Q: The target is a YCII-related domain-containing protein from Actinomycetota, with this sequence: MRTFTDDEMAPLLATAKTYSLVILKRGPNYGDETATPIIWEHGRRNFGLRDDGVLAVVLPTTDESDVCGVGVFAASVQETTAIMDEDPGVAAGVFGYEVHPCLGFPGDALP

The starting design is a 77-residue minibinder: SNEGLSKRQRYRRADERMAREMRDFLYAARALGPGGNDDPYIAKMAEFYNLSPKDLAALRALSDEQIETVAALPPHL

Computed backbone of the complex, before any changes:
């Protein structure tokens, strides 16, 4: 691991842009037998949001915590909240969520 | 019943059931082939997951490794 100088860091920091972080949580109806098709539609919708370039990163968690996923949205907190309020899993109480403004570096990608 | 289970244990049971159901469906859909779209089980599962005939054809093209990967994904993708 190399050490970056201040002169190297400054222009990298300047590339930062504002995104919205969504933390998806299991809701009270998670695990109901009727939830399975709703969860599938949630996933279908996420692929649509990815294709539109709005959902930049989606990371479903693989542990058993209350947190079941993380999403990074190229949208304002207000726009992201509107998108999440229309999520069929959220509407059905299968999921809850939080939205946080955050910074990200454009071009970051999973390897 | 879920009585006496921790919240974490209930999530695990739900996830394991959904994963098992998905795996069983994908293998059955591939084994029956395109003529199997009229099979009562395949038709029920296609309605359950809101899958078109085009979606079913794409799912039939999955390898064993891809099926196991899909079934192992958290259902909350």
């Amino acid at each position: 691991m190399r050490t970056f100088t201040d002169d190297e860091m400054a222009p990298l920091l300047a590339t930062a842009k504002t995104y919205s972080l969504v933390i998806l949580k299991r809701g009270p109806n998670y695990g109901d037998e009727t939830a399975t098709p709703i969860i599938w539609e949630h996933g279908r919708r996420n692929f649509g949001l990815r294709d539109d370039g709005v959902l930049a990163v989606v990371l479903p968690t693989t542990d058993e915590s209350d947190v079941c996923g993380v999403g990074v949205f190229a949208a304002s907190v207000q726009e992201t909240t509107a998108i999440m309020d229309e999520d069929p899993g959220v509407a059905a109480g299968v999921f809850g969520y939080e939205v946080h403004p955050c910074l990200g570096f454009p071009g970051d990608a999973l390897p | 019943s879920n009585e006496g289970l921790s919240k974490r244990q209930r999530y695990r049971r739900a996830d394991e059931r959904m994963a098992r159901e998905m795996r069983d469906f994908l293998y059955a859909a591939r084994a029956l082939g395109p003529g199997g779209n009229d099979d009562p089980y395949i038709a029920k599962m296609a309605e359950f997951y809101n899958l078109s005939p085009k979606d079913l054809a794409a799912l039939r093209a999955l390898s064993d490794e891809q099926i196991e990967t899909v079934a192992a994904l958290p259902p909350h993708l």

Where do they meet?

A: The binder's first helix lies against target Arg26, Tyr30 and an acidic loop containing Glu64 and Asp66. Binder Met18, Met22, Phe48 and Tyr49 cover a target helix bearing Thr36, Pro37, Ile39 and Trp40, and the binder's tail reaches target Pro60. Every structure and binding effect here is a computed prediction, not a measurement.

Q: What are Ala14Phe and Pro74Met likely to do to binding?

A: Likely enhance it greatly. Phe14, in the first helix, rests against target Tyr30 and Gly31, where alanine only grazed Gly31. In the fourth helix, Pro74 touched target Pro60 and Thr62, whereas Met74 lies across Thr36, Ile39 and Trp40. Binder Val70 and Leu77 also reach that tryptophan. Burying more nonpolar surface plausibly helps, though neither substitution can take sole credit. Both carry forward into the running best.

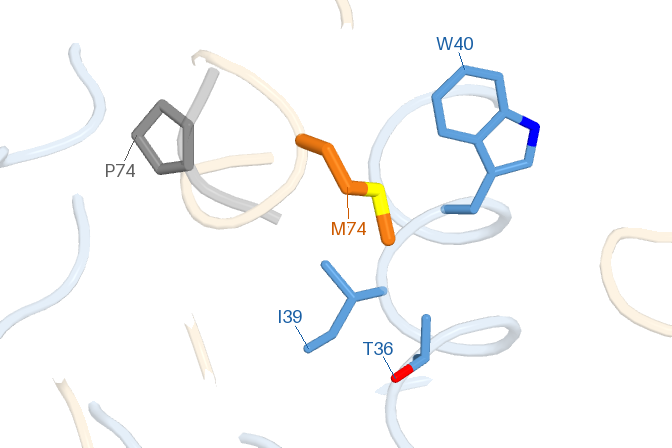
Pro74Met near target Thr36, Ile39 and Trp40, with the old binder laid onto the new pose, the old side chain gray, the new one orange and target residues blue. Only one of the repeated predictions is pictured each time, with dashes for its possible hydrogen bonds; a bond that most other predictions lack is treated as absent in the text.

Q: Do Arg8Ile and Asn50Gln make the binder stickier?

A: No, it is predicted to be less sticky. Ile8 still touches target Glu64, and loop residue 50 remains peripheral. Removing a positive charge beside the acidic loop may be the cost.

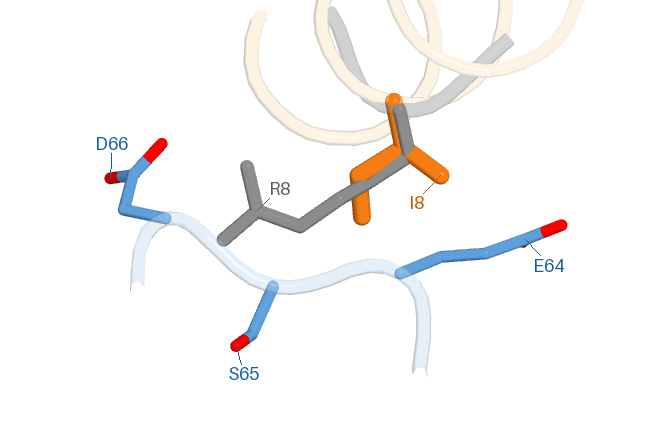
Arg8Ile beside target Glu64, Ser65 and Asp66.

Q: How do Arg8Lys, Phe14Ser and Met74Glu affect the bound state?

A: It is strongly destabilised in the model. Lys8 stays against target Glu64, but Ser14 hardly reaches Tyr30 and Gly31. Glu74 keeps Trp40 while losing Thr36 and Ile39, and a carboxylate probably suits that largely nonpolar patch poorly.

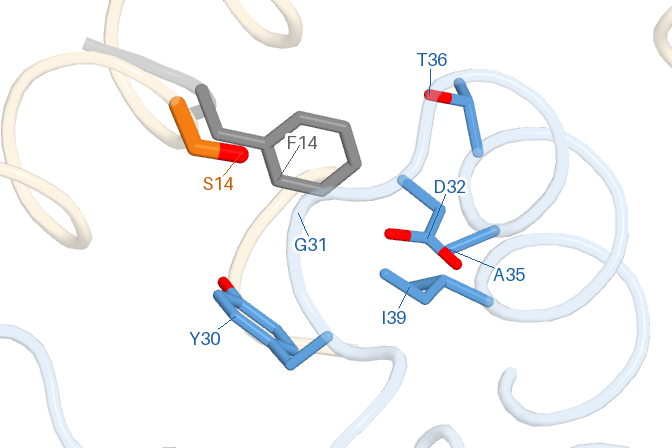
Phe14Ser near target Tyr30, Gly31 and Ile39.

Q: Would Arg12Asn and Leu77Asn strengthen the grip?

A: No, the predicted grip weakens. Asn12 trades a salt bridge with target Glu64 for a hydrogen bond. At the binder's tip, Asn77 keeps the backbone hydrogen bond to target His42 but loses leucine's contact with Trp40. Either loss could matter.

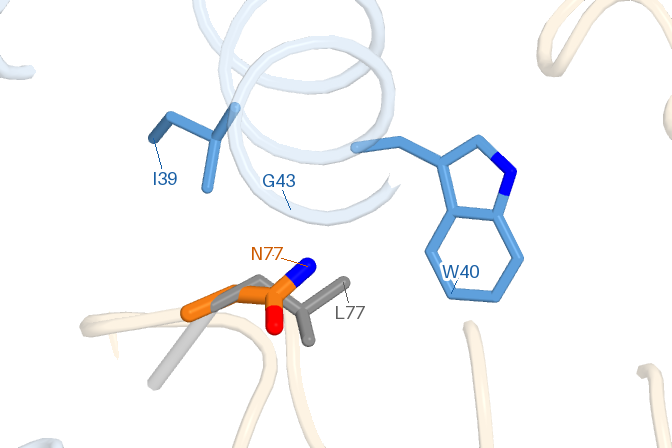
Leu77Asn near target Ile39, Trp40 and Gly43.

Q: Would skipping the mutant with Phe48Trp, Asp55Asn and Leu77Ser mean missing a better binder?

A: No, predicted binding declines. Trp48, in the second helix, shifts from target Thr36 to Thr34 while keeping Pro37. Asn55 gives up a faint contact with target Arg44. Ser77 loses both Trp40 and the His42 hydrogen bond, apparently leaving the tail loosely anchored.

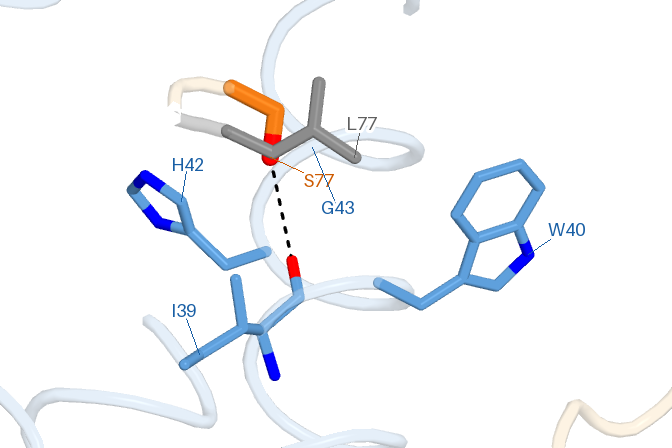
Leu77Ser near target Trp40, His42 and Gly43.

Q: Would Lys7Phe and Phe14Ser make the binder better?

A: Probably not; it looks much worse. Phe7 touches target Asp66 but cannot form lysine's salt bridge, and binder Tyr11 loses its hydrogen bond to that aspartate. Ser14 again only brushes target Tyr30 and Gly31.

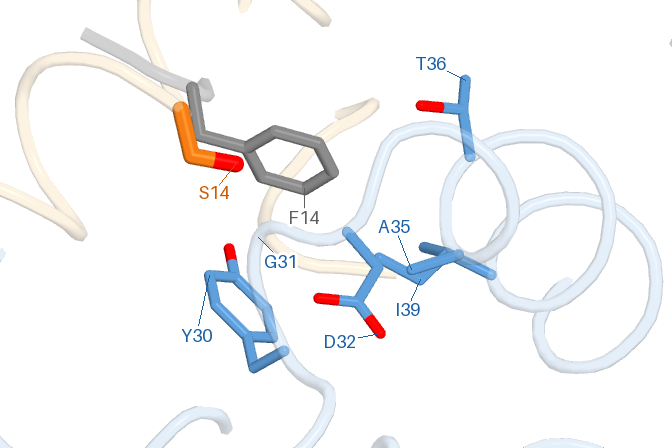
Phe14Ser beside target Tyr30, Gly31 and Thr36.

Q: What are Arg8Lys, Tyr11Arg and Val70Ala likely to do?

A: Likely diminish binding sharply. Tyr11 lay against target Arg26 and Tyr30. Arg11 gains a salt bridge to Asp66, but Lys7 loses its own, and the new charge sits near target Arg26, which may repel it. Lys8 only skims target Glu64, and Ala70 no longer reaches Trp40.

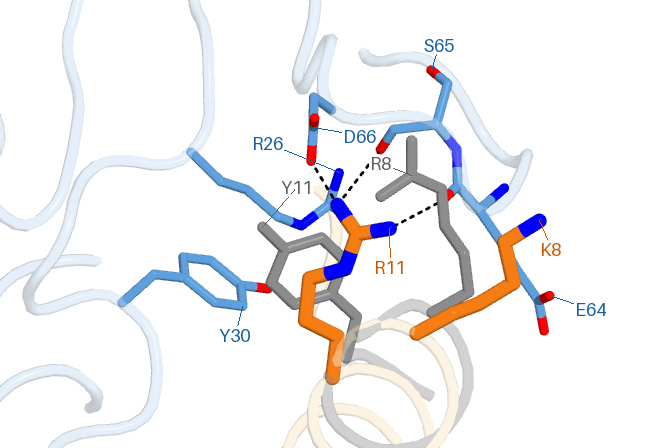
Tyr11Arg and Arg8Lys near target Arg26, Tyr30, Glu64 and Asp66.

Q: Do Phe48Tyr and Pro75Asp make it stickier?

A: No, less sticky by prediction. Tyr48 keeps phenylalanine's contacts with target Thr36 and Pro37, while Asp75 loses a light touch on Tyr30. Neighbouring Met74 slips off target Thr36 and Ile39, so replacing the rigid proline may unsettle the tail.

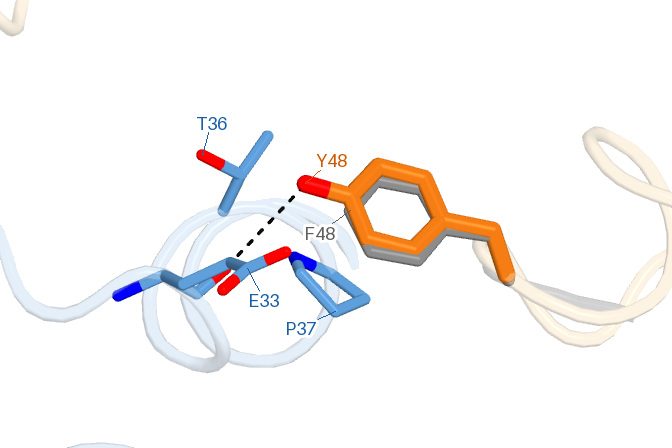
Phe48Tyr near target Glu33, Thr36 and Pro37.

Q: What is the impact of Asp15Met, Met18Leu and Asn50Asp on the bound state?

A: It is predicted to be destabilised. Met15 touches target Glu64 but forfeits aspartate's salt bridge to Arg26 and hydrogen bond to Tyr30. Leu18 keeps target Thr36 but loses Ile39, and Asp50 brings negative charge near target Glu41. Any of these could contribute.

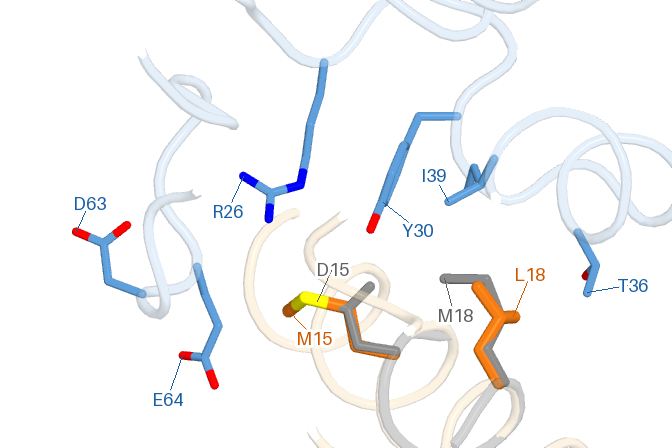
Asp15Met and Met18Leu near target Arg26, Tyr30, Thr36 and Ile39.

Q: Would Met74Leu and His76Ile tighten the hold?

A: No, the modelled hold loosens. Leu74 retains only target Trp40, perhaps because it lacks methionine's reach. Ile76 moves from target Thr62 to Pro60 and loses histidine's hydrogen bond to the Thr61 backbone.

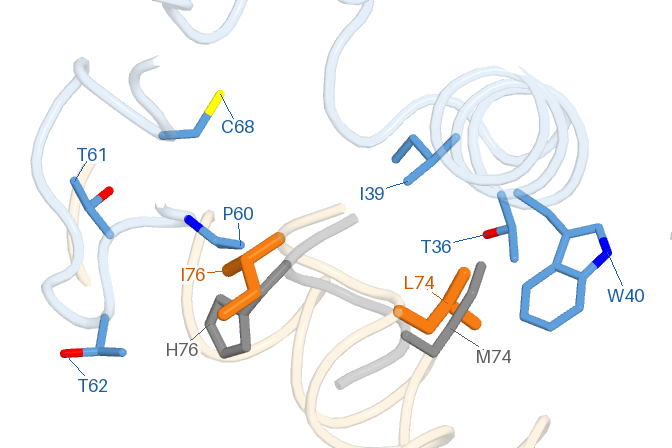
Met74Leu and His76Ile near target Trp40, Pro60, Thr61 and Thr62.

Q: If I pass over Arg12Asn with Phe14Leu, do I miss a better binder?

A: No, predicted binding falls steeply. The substitutions remove the arginine paired with target Glu64 and the ring against Tyr30. No reliable bound arrangement emerges, so new contacts cannot explain the drop.

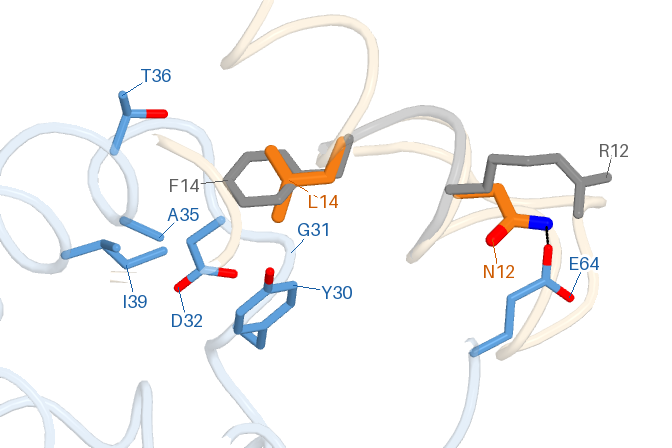
Phe14Leu and Arg12Asn near target Tyr30, Gly31 and Glu64.

Q: Would Arg12Thr, Tyr49Gln and Asn50Tyr improve the design?

A: Probably not; it looks far worse, and its placement is too uncertain to interpret. Tyr49 had covered target Thr36, Pro37 and Trp40. Giving up that ring along with Arg12's charge may weaken separate parts of the interface at once.

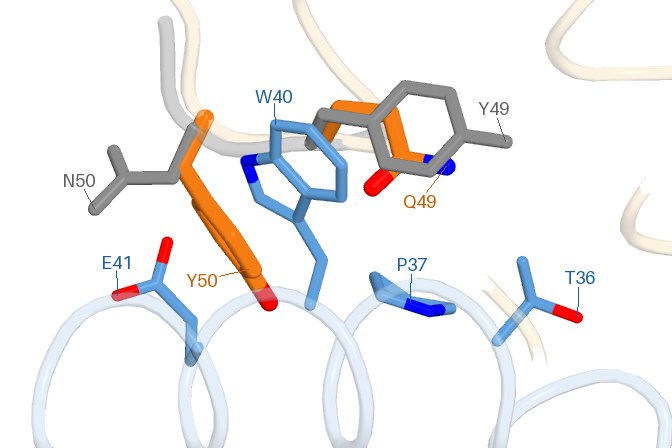
Tyr49Gln and Asn50Tyr near target Pro37, Trp40 and Glu41.

Q: What should Met22Lys and Leu77Met do to binding?

A: Likely reduce it greatly. Lys22, in the first helix, still meets target Trp40 but brings charge to a nonpolar cluster. Met77 leaves Trp40 and Gly43 for target Val58, and its added backbone hydrogen bond to Asn46 appears not to compensate.

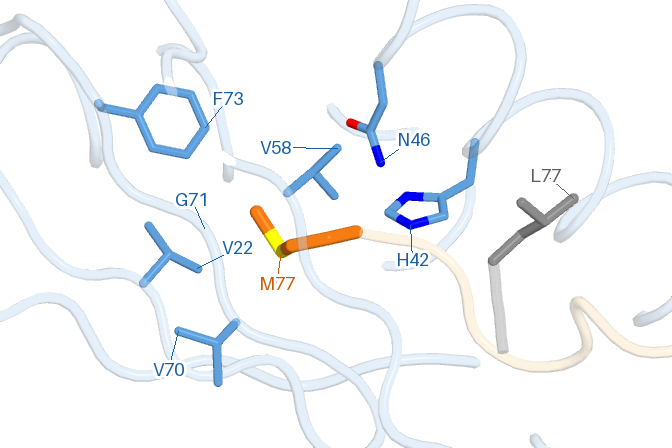
Leu77Met near target His42, Asn46 and Val58, with the old binder laid onto the new pose.

Q: Is the binder stickier with Arg8Lys and Leu77Ile?

A: No, it is computed to be less sticky. Lys8 keeps target Glu64, while Ile77 preserves leucine's contacts and adds a backbone hydrogen bond to target Asn46. Binder Met74 loses target Ile39, but otherwise the contacts explain little.

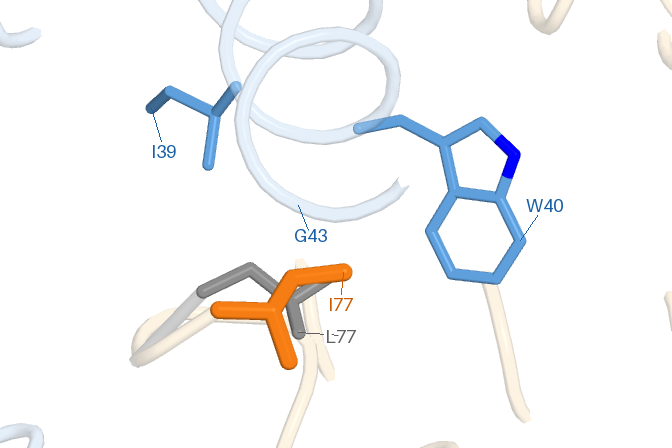
Leu77Ile beside target Ile39, Trp40 and Gly43.

Q: How does the bound state respond to Lys7Asp, Phe14Tyr and Pro75Val?

A: It is greatly destabilised in the prediction. Tyr14 adds hydrogen bonding to target Thr36, and Val75's backbone bonds to Tyr30. However, Asp7 loses the salt bridge to target Asp66, and binder Leu77 leaves Trp40. Charge reversal beside the acidic loop is a plausible cause.

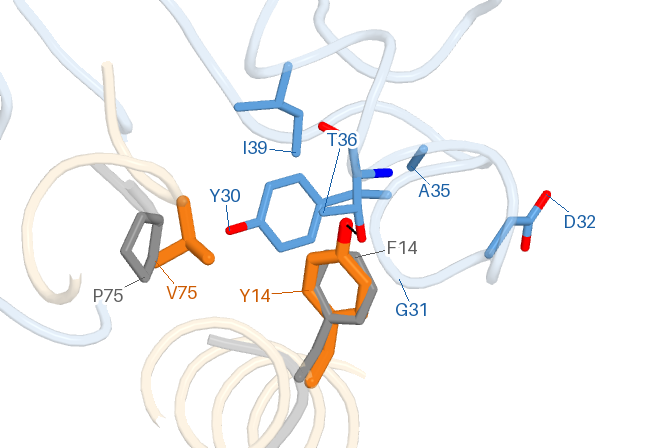
Phe14Tyr and Pro75Val near target Tyr30, Gly31, Thr36 and Ile39.

Q: Would Phe14Ala and Asp15Asn strengthen the grip?

A: No, predicted binding stays roughly where it was. Ala14 scarcely meets target Tyr30 and Gly31, and Asn15 keeps the Tyr30 hydrogen bond without the Arg26 salt bridge. Binder Arg17 and Met18 gain contacts with that target region and may compensate. Neither the ring nor the salt bridge seems indispensable, and both substitutions are set aside.

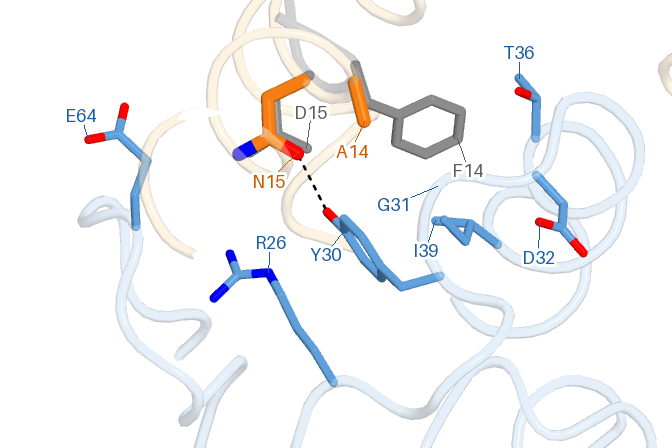
Phe14Ala and Asp15Asn near target Arg26, Tyr30 and Gly31.

Q: Would leaving out the mutant with Arg8Lys, Asp24Glu and Asp64Pro cost me a better binder?

A: Yes, keep it; it is predicted to bind better. Lys8 touches target Glu64 as arginine did, and binder positions 24 and 64 make no lasting target contact before or after. Contacts do not explain the gain, though an effect on the binder's own helices is possible. All three substitutions join the running best.

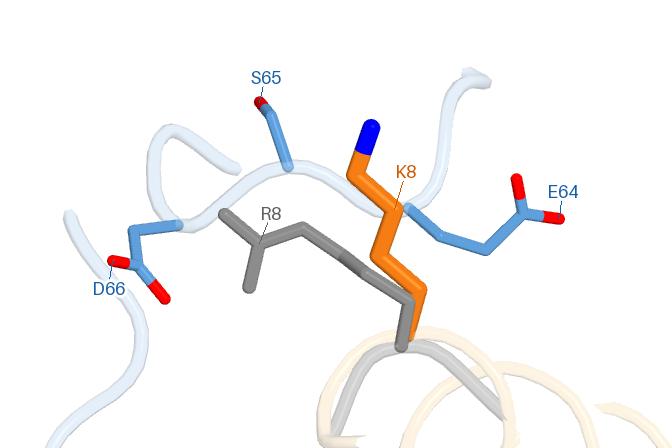
Arg8Lys near target Glu64, Ser65 and Asp66.

Q: Would Leu59Phe and Leu77Phe make the binder better?

A: Probably not; it looks much worse. Phe59, in the third helix, makes fuller contact with target Trp40, but binder Val70 loses it. Phe77 reaches target Phe47 while giving up Trp40 and the His42 hydrogen bond. The larger rings may crowd this cluster.

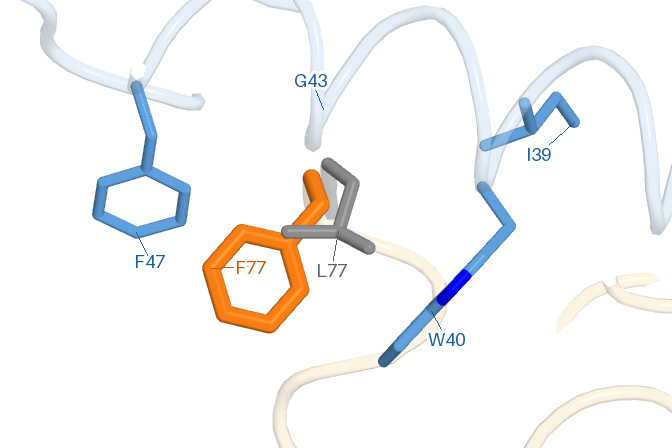
Leu77Phe near target Trp40, Gly43 and Phe47.

Q: Which design is best overall?

A: The one carrying Arg8Lys, Ala14Phe, Asp24Glu, Asp64Pro and Pro74Met. It is predicted to bind far better than the start, with a confidently modelled interface: SNEGLSKKQRYRRFDERMAREMREFLYAARALGPGGNDDPYIAKMAEFYNLSPKDLAALRALSPEQIETVAALMPHL

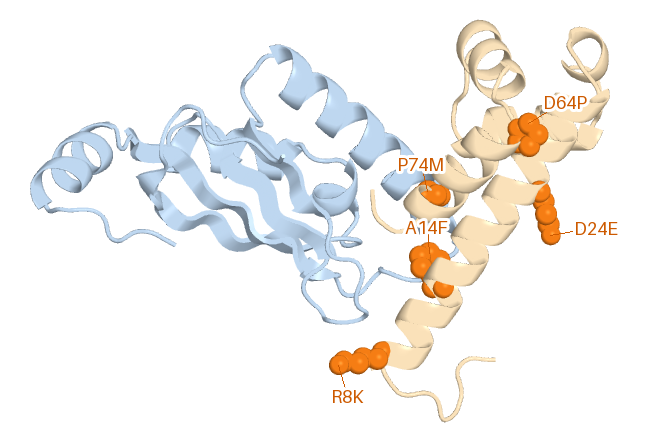
The final complex, with the target pale blue, the binder pale orange and side chains that differ from the start as orange spheres.

Q: What does this target want from a binder?

A: The predictions favor nonpolar cover over the target helix from Thr36 to Trp40: methionines at binder positions 18, 22 and 74, aromatic rings at 48 and 49, Val70, and leucine at 77, where every replacement comes in a poorer mutant. They also favor positive residues at 7, 8 and 12 facing target Glu64 and Asp66, Tyr11 beside target Arg26, and hydrogen bonding from binder positions 15 and 76 to target Tyr30 and Thr61. Phe14 fits against target Tyr30, although alanine is tolerated alongside Asn15.

Because the substitutions come in groups, each preference is an inference. The predictions argue against charges in the Trp40 cluster, extra bulk around it, and like charges facing each other across the interface.